Substitutions in a nanobody against a DUF3343 domain-containing protein

The binder, a nanobody (VHH), covered a surface of the DUF3343 domain-containing protein from Candidatus Avoscillospira where two helical segments met a largely hydrophobic loop, with charged side chains around the edge. All structures and outcomes here were computed, and none was measured.

Target sequence: MYDYYFTFRSMTQAQRAVGVLQQAAIYAVLERTPRAISPQGCGYAVKVLRGDVYRAANALRSALVFYEKCYQFSPGGRAKEVFP

Starting nanobody: QVQLQESGGGTVQPGGSLKLSCSAAPEPYYTIEAMGWFRQAPGQEREFVAGINWNSGDTYYADSVKGRFTISRDNAMNAVYLQMNSVKAEDTAVYYCAALARFVLGGRSRLSVYWGQGTQVTVSS

The two are predicted to dock like this:
Amino acid sequence: MYDYYFTFRSMTQAQRAVGVLQQAAIYAVLERTPRAISPQGCGYAVKVLRGDVYRAANALRSALVFYEKCYQFSPGGRAKEVFP
Amino acid sequence: QVQLQESGGGTVQPGGSLKLSCSAAPEPYYTIEAMGWFRQAPGQEREFVAGINWNSGDTYYADSVKGRFTISRDNAMNAVYLQMNSVKAEDTAVYYCAALARFVLGGRSRLSVYWGQGTQVTVSS
Repeated sequence: MYDYYFTFRSMTQAQRAVGVLQQAAIYAVLERTPRAISPQGCGYAVKVLRGDVYRAANALRSALVFYEKCYQFSPGGRAKEVFP
Repeated sequence: QVQLQESGGGTVQPGGSLKLSCSAAPEPYYTIEAMGWFRQAPGQEREFVAGINWNSGDTYYADSVKGRFTISRDNAMNAVYLQMNSVKAEDTAVYYCAALARFVLGGRSRLSVYWGQGTQVTVSS
């Protein structure tokens, strides 16, 4: 099962996103952006399950909380930008 | 509270253009942090169209409107615009302006989304 990450420029925006997702009953975990996406380890990301990615993207947009990018992680740690 | 007023809706031919406007009137202690446009066709859920972060000016679009619609803002007027080009029948909907605003008073802070009343856009021959 692939993990999906929504990336944000700041911890404040990522925390806001977690709050929105939790209110929508979507499991979400705040993490530092994985190195596969940000080799210097800069930035913050919100991880969701594969089954929730579209619902999460819609909840964030409806709350006017805008992520920078969304990435799908496959086993083995490779990241691919996706557009939910 | 933040009052939002849309304008510019109407009937337009397929392939044509239309520009929507939305002005925001925040009450004291409210600060706008983002604005956007949503639309709802009969029998459908309200869907995101375009948004803009107020401080950075970064813009965001639904896939269905990318390349055809452009969101812009006028910070001095607290206004946001949606330029709709190359319109299609599927763009027919009520368009709603929305604002994300923070209320801050006496050490309390709350973010909320505020909505306009909507303006009808109809794409028809």

Residues are numbered sequentially along each chain, not by an antibody scheme, and belong to the binder unless marked as the target's. In the starting model, framework residues F38 and F48 lay against target R61, S62, L64 and F66, while E33 and D58 formed salt bridges with target R16 and R9, respectively. Each round was compared with the parent sequence, the best design up to that point.

Round 1. E33L+G51W+N53F+Y60A altered CDR1 and CDR2. E33 had paired with target R16, G51 and N53 had grazed target F66, and Y60 had rested on target F66 while hydrogen-bonding to target E68. Taken together, the substitutions were predicted to disfavor binding strongly. No reliable pose emerged, so lost polar contacts could not be distinguished from crowding at position 51.

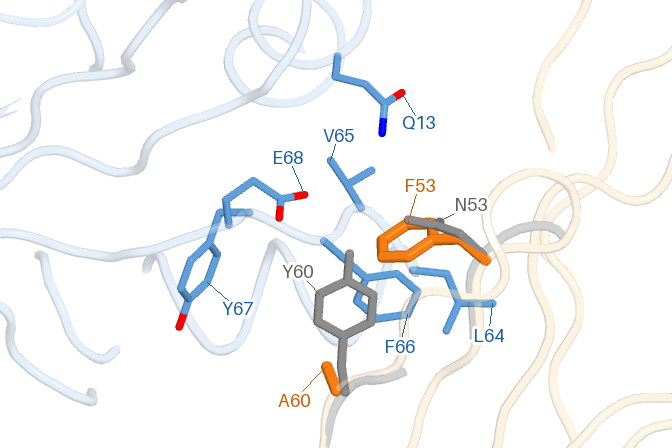
N53F+Y60A overlaid on the parent pose near target Q13, F66 and E68, with old side chains gray, new ones orange and target residues blue. Throughout, dashed lines are the polar contacts of just the one model drawn; only those that persist from model to model count as bonds in the text.

Round 2. G51L+N53Y enlarged two CDR2 residues that had lightly contacted target F66. The variant gave a large loss in predicted affinity and could not be placed with confidence. As in round 1, a side chain at position 51 may have lacked room, although position 53 changed both times too.

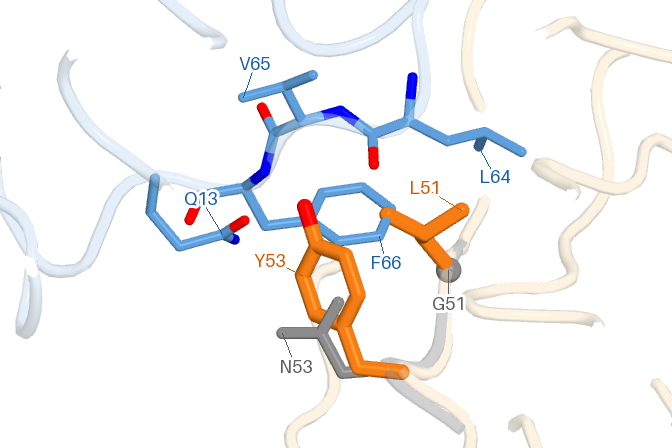
G51L+N53Y overlaid on the parent pose beside target Q13, L64, V65 and F66.

Round 3. R102Y+L111T changed two CDR3 residues near target R16, where R102 had brought a like charge close and L111 had packed. In our computational screen, the pair was predicted to strengthen binding greatly, and the variant became the parent sequence. Y102 and T111 only brushed target R16. Relief of repulsion between the arginines was therefore a likelier explanation than new packing, though neither substitution was tested alone.

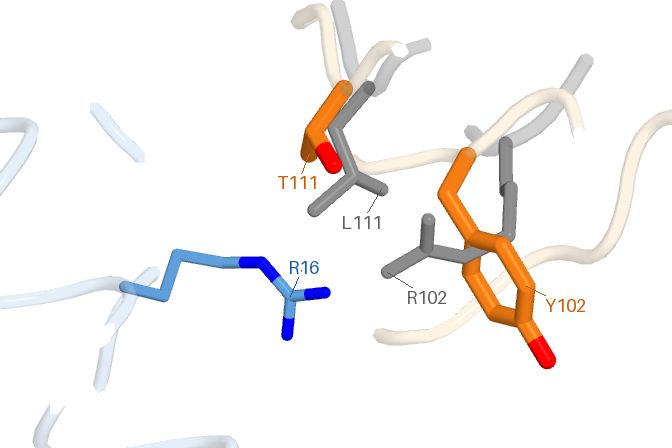
R102Y+L111T beside target R16.

Round 4. A34M+G36I added bulk in CDR1, where A34 had just reached target L64 and F66, and G36 had grazed target L64. As a pair, they appeared in the calculation to disfavor binding strongly. No dependable pose resulted. Small residues here probably allowed the target loop to sit close to the nanobody.

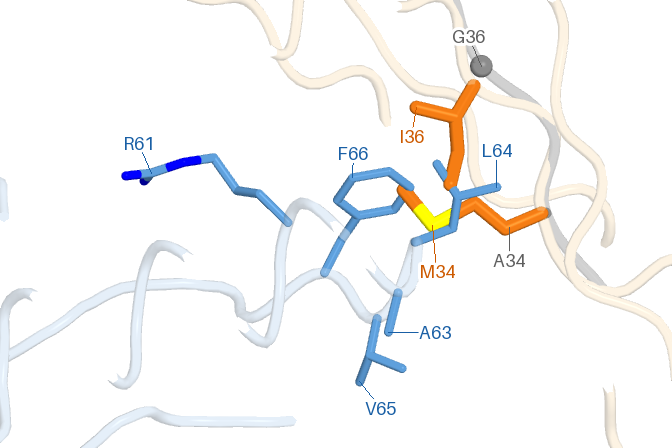
A34M+G36I superimposed on the parent pose near target L64 and F66.

Round 5. D58F+Y60L replaced a CDR2 aspartate near the like charge of target E68 and the tyrosine resting on target F66. Predicted affinity fell. F58 packed against target Y67 and E68, L60 against target R61 and F66, and A98 gained contact with target L64. The added packing did not explain the loss, but it may have been a poor exchange for the polar groups removed.

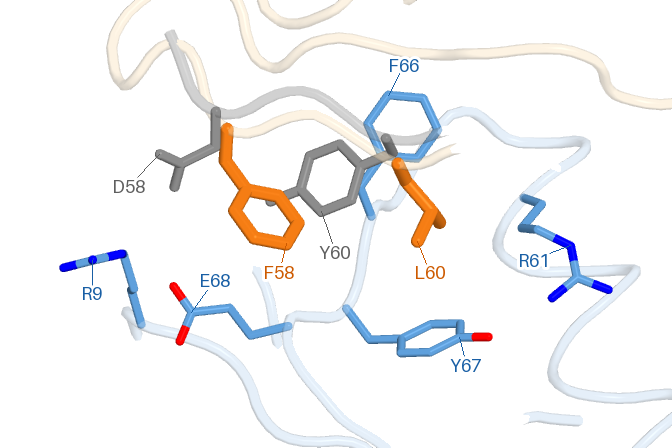
D58F+Y60L among target R9, R61, F66, Y67 and E68.

Round 6. G36M+D58G changed the CDR1 glycine bordering target L64 and the CDR2 aspartate near target E68. The screen predicted much weaker binding and yielded no trustworthy pose. A second loss with a larger residue at position 36 suggested crowding, although removing D58 could also have contributed.

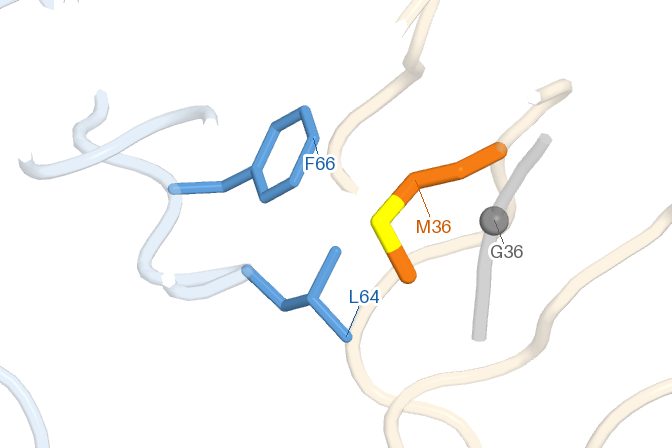
G36M beside target L64 and F66.

Round 7. S56T+Y102R+R110G+T111F spanned CDR2 and CDR3. S56 and R110 had made no lasting target contact, while Y102 and T111 had skimmed target R16. Taken as a set, the substitutions were computed to disfavor binding. The nanobody adopted a different pose, with F111 against target R61 and the other three new residues lacking steady contact. Restoring the charge at position 102 may have discouraged the earlier arrangement.

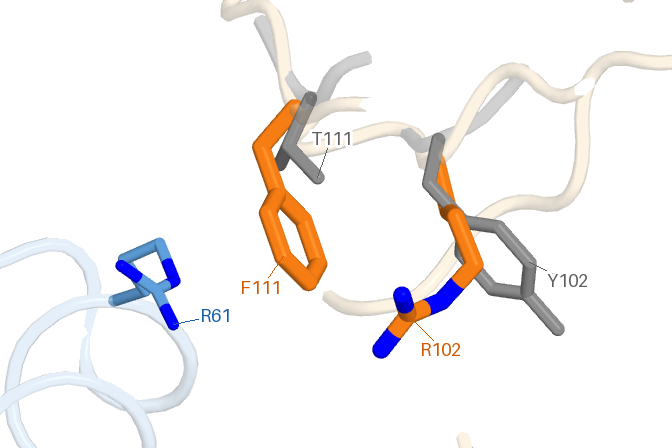
Y102R+T111F with target R61, the parent binder overlaid on the new pose.

Round 8. A98S+L100M modified two CDR3 residues at target L64, which A98 had touched lightly and L100 more fully. Predicted affinity stayed about level, and the parent sequence was retained. S98 and M100 reproduced the earlier contacts, suggesting tolerance for replacements of similar size.

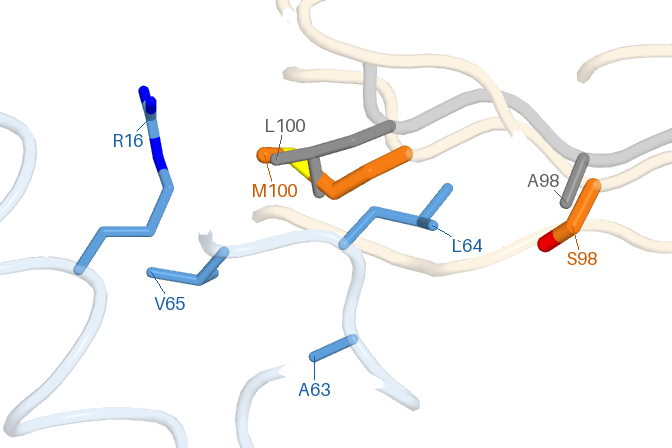
A98S+L100M near target R16, A63, L64 and V65.

Round 9. E33I+N53W+Y102S+S112H involved all three CDRs. E33 had formed the salt bridge with target R16, N53 had grazed target Q13 and F66, Y102 had brushed target R16, and S112 had lacked a steady partner. In the screen, the combination was predicted to strengthen binding, and it was carried forward. W53 packed against target Q13, V65 and F66 and hydrogen-bonded to the backbone of target F66. I33 lay against target R16, Y60 gained packing and a hydrogen bond with target E68, and S102 and H112 made no stable contact. The indole, offering both a broad face and a hydrogen-bond donor, was a plausible contributor, but its effect was not isolated.

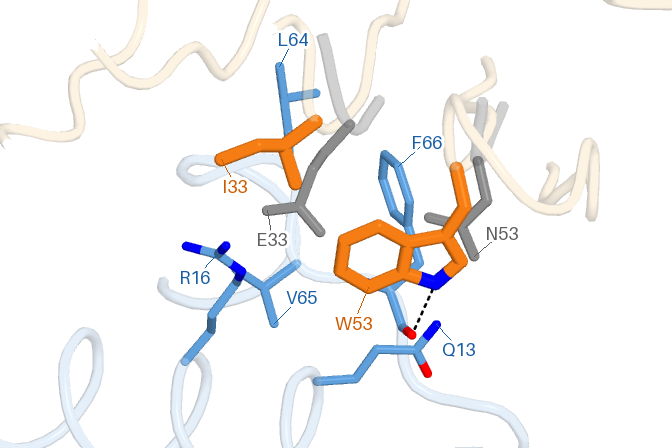
E33I+N53W with target Q13, R16, V65 and F66.

Round 10. Y60P+A99V replaced the CDR2 tyrosine engaging target F66 and E68 and a CDR3 alanine at the edge of target L64. Together they appeared to disfavor modelled binding strongly. No pose could be assigned reliably. Proline removed the ring and hydroxyl and may have distorted the backbone, while valine may have crowded the base of CDR3.

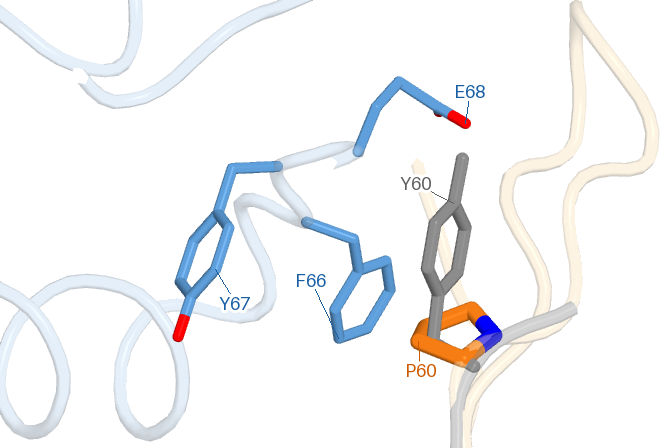
Y60P overlaid on the parent pose beside target F66, Y67 and E68.

Round 11. S109T+T111Y altered CDR3, where S109 had made no persistent contact and T111 had only just reached target R16. The variant gained predicted affinity and became the parent sequence. Y111 lay along target R16, G19, V20 and Q23, hydrogen-bonding to target R16 and, through its own backbone, to target Q23, which T109 grazed. A34 gained packing with target L64 and W53 with target R16, and D58 was no longer close to target E68. F38 and L100 lost their packing against target R61 and L64, respectively. The gain probably reflected fuller coverage of the helix, where target G19 left room for a ring.

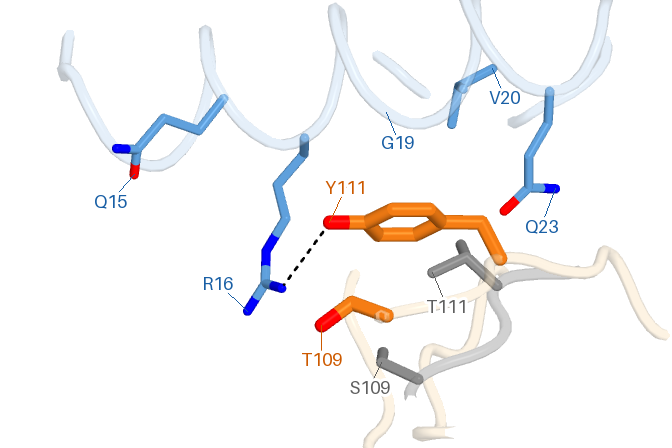
S109T+T111Y near target R16, G19, V20 and Q23, the parent binder overlaid on the new pose.

Round 12. G51D+S56G+L100I+V113F changed CDR2 and CDR3. G51 had lightly contacted target F66, S56 target Q13, and L100 target A63 to V65, while V113 had packed against target A63. The screen predicted greatly weakened binding, with no credible pose. A charge beside target F66 or excess bulk against target A63 could each have been responsible.

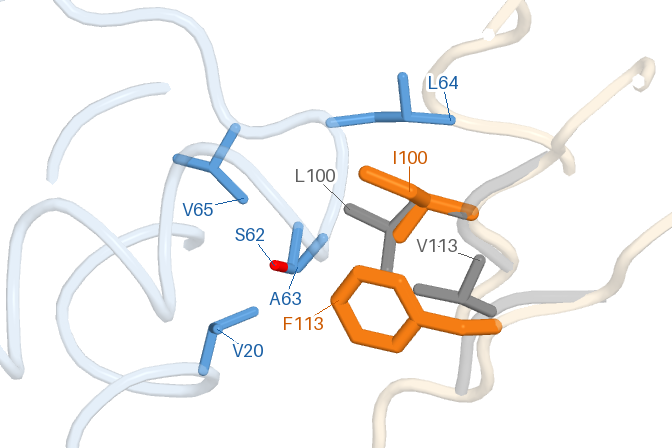
L100I+V113F superimposed on the parent pose near target V20, A63, L64 and V65.

Round 13. I52L+V113G exchanged a CDR2 isoleucine in marginal contact with target F66 and the CDR3 valine seated on target A63. Taken jointly, they were predicted to disfavor binding strongly. L52 kept the marginal contact, but G113 had no steady one. The hydrogen bonds from W53 to target F66 and from Y111 to target R16 disappeared, as did Y60 packing against target E68. V113 may thus have helped seat the whole interface, although I52L could also have shifted CDR2.

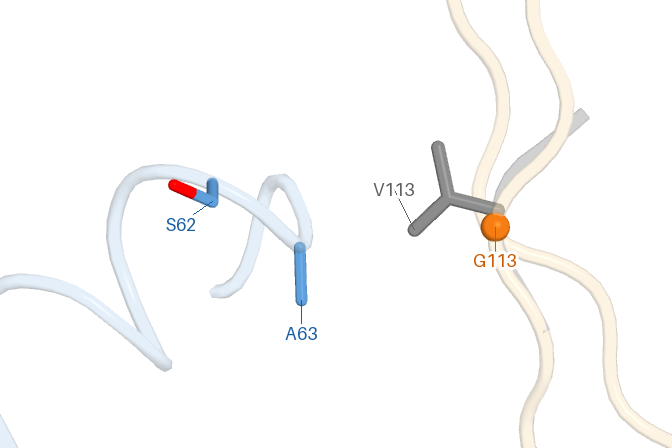
V113G beside target S62 and A63.

Round 14. M35L+Y60F+L100Y+Y111R altered two residues that had skimmed the target loop, M35 in CDR1 and L100 in CDR3, along with the tyrosines hydrogen-bonded to target E68 and R16. The result was a large loss of predicted affinity, and the pose was uncertain. F60 lacked the bonding hydroxyl, and R111 would have put positive charge beside target R16, making both plausible causes.

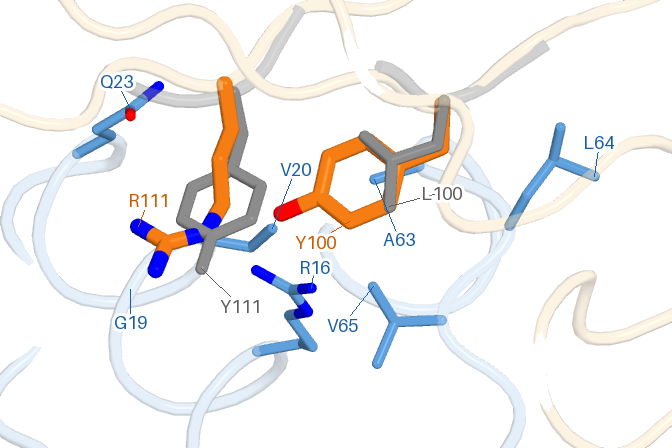
L100Y+Y111R overlaid on the parent pose near target R16, V20, Q23 and L64.

Round 15. A34V+A99V+L100I+R110H changed CDR1 and CDR3. A34 had packed against target L64, A99 and L100 had touched it lightly, and R110 had grazed target Q23. Our screen predicted that the set would weaken binding sharply, and no reliable complex was obtained. Three beta-branched side chains may have fitted poorly around target L64.

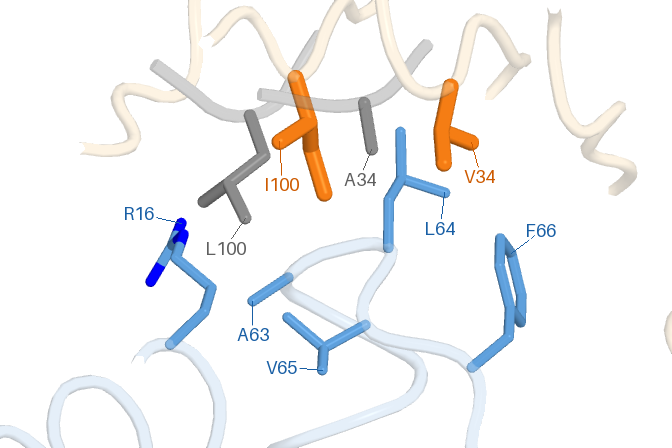
A34V+L100I superimposed on the parent pose near target R16 and A63 to F66.

Round 16. L100W+Y111P replaced the CDR3 leucine bordering target A63 to V65 and the tyrosine lying between target R16 and Q23. In combination they were computed to disfavor binding strongly, leaving no dependable pose. Proline could supply neither the aromatic face nor a backbone NH, and tryptophan may have been too large beside the target loop.

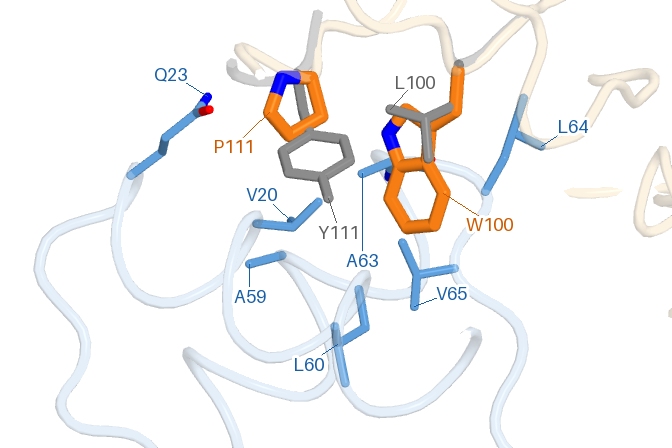
L100W+Y111P overlaid on the parent pose near target V20, Q23, A63 and L64.

The best design was the variant from round 11, which accumulated the changes of rounds 3, 9 and 11 and differed from the start by E33I+N53W+R102S+S109T+L111Y+S112H. It was predicted to bind far better than the starting nanobody, and its interface was modelled with confidence.

Final sequence: QVQLQESGGGTVQPGGSLKLSCSAAPEPYYTIIAMGWFRQAPGQEREFVAGIWWNSGDTYYADSVKGRFTISRDNAMNAVYLQMNSVKAEDTAVYYCAALASFVLGGRTRYHVYWGQGTQVTVSS

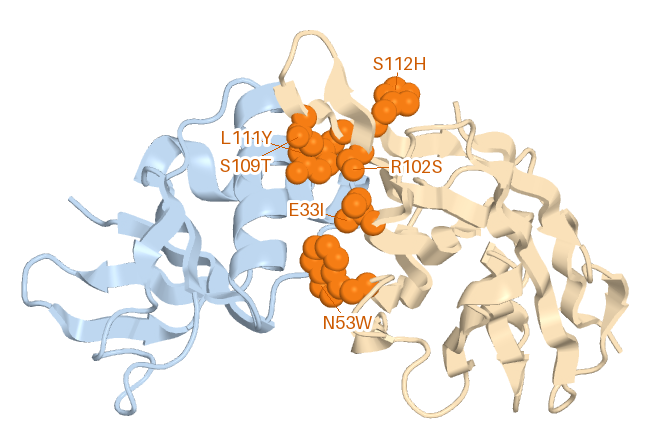
The final complex, with the target pale blue, the binder pale orange and side chains that differ from the start as orange spheres.

The predictions favored aromatic side chains that could also form hydrogen bonds. W53 covered target F8, Q13, R16, V65 and F66 and bonded to the loop backbone, Y60 spanned target F66 and E68, and Y111 followed the target helix from R16 to Q23. Nonpolar residues supported them, with I33 on target R16, A34 and F38 on target L64, F48 on target F66 and V113 on target A63. D58 supplied a salt bridge to target R9 and a hydrogen bond to target Q13, whereas the salt bridge to target R16 appeared dispensable.

Because substitutions always came in groups, the features to avoid remained inferences. The predictions disfavored variants with arginine at position 102 or 111 near target R16, replacement of D58, Y60, Y111 or V113, or an aromatic or beta-branched residue at position 100. They also consistently favored keeping A34, G36, G51 and A99 small, probably so that the target's hydrophobic loop could lie close against the binder.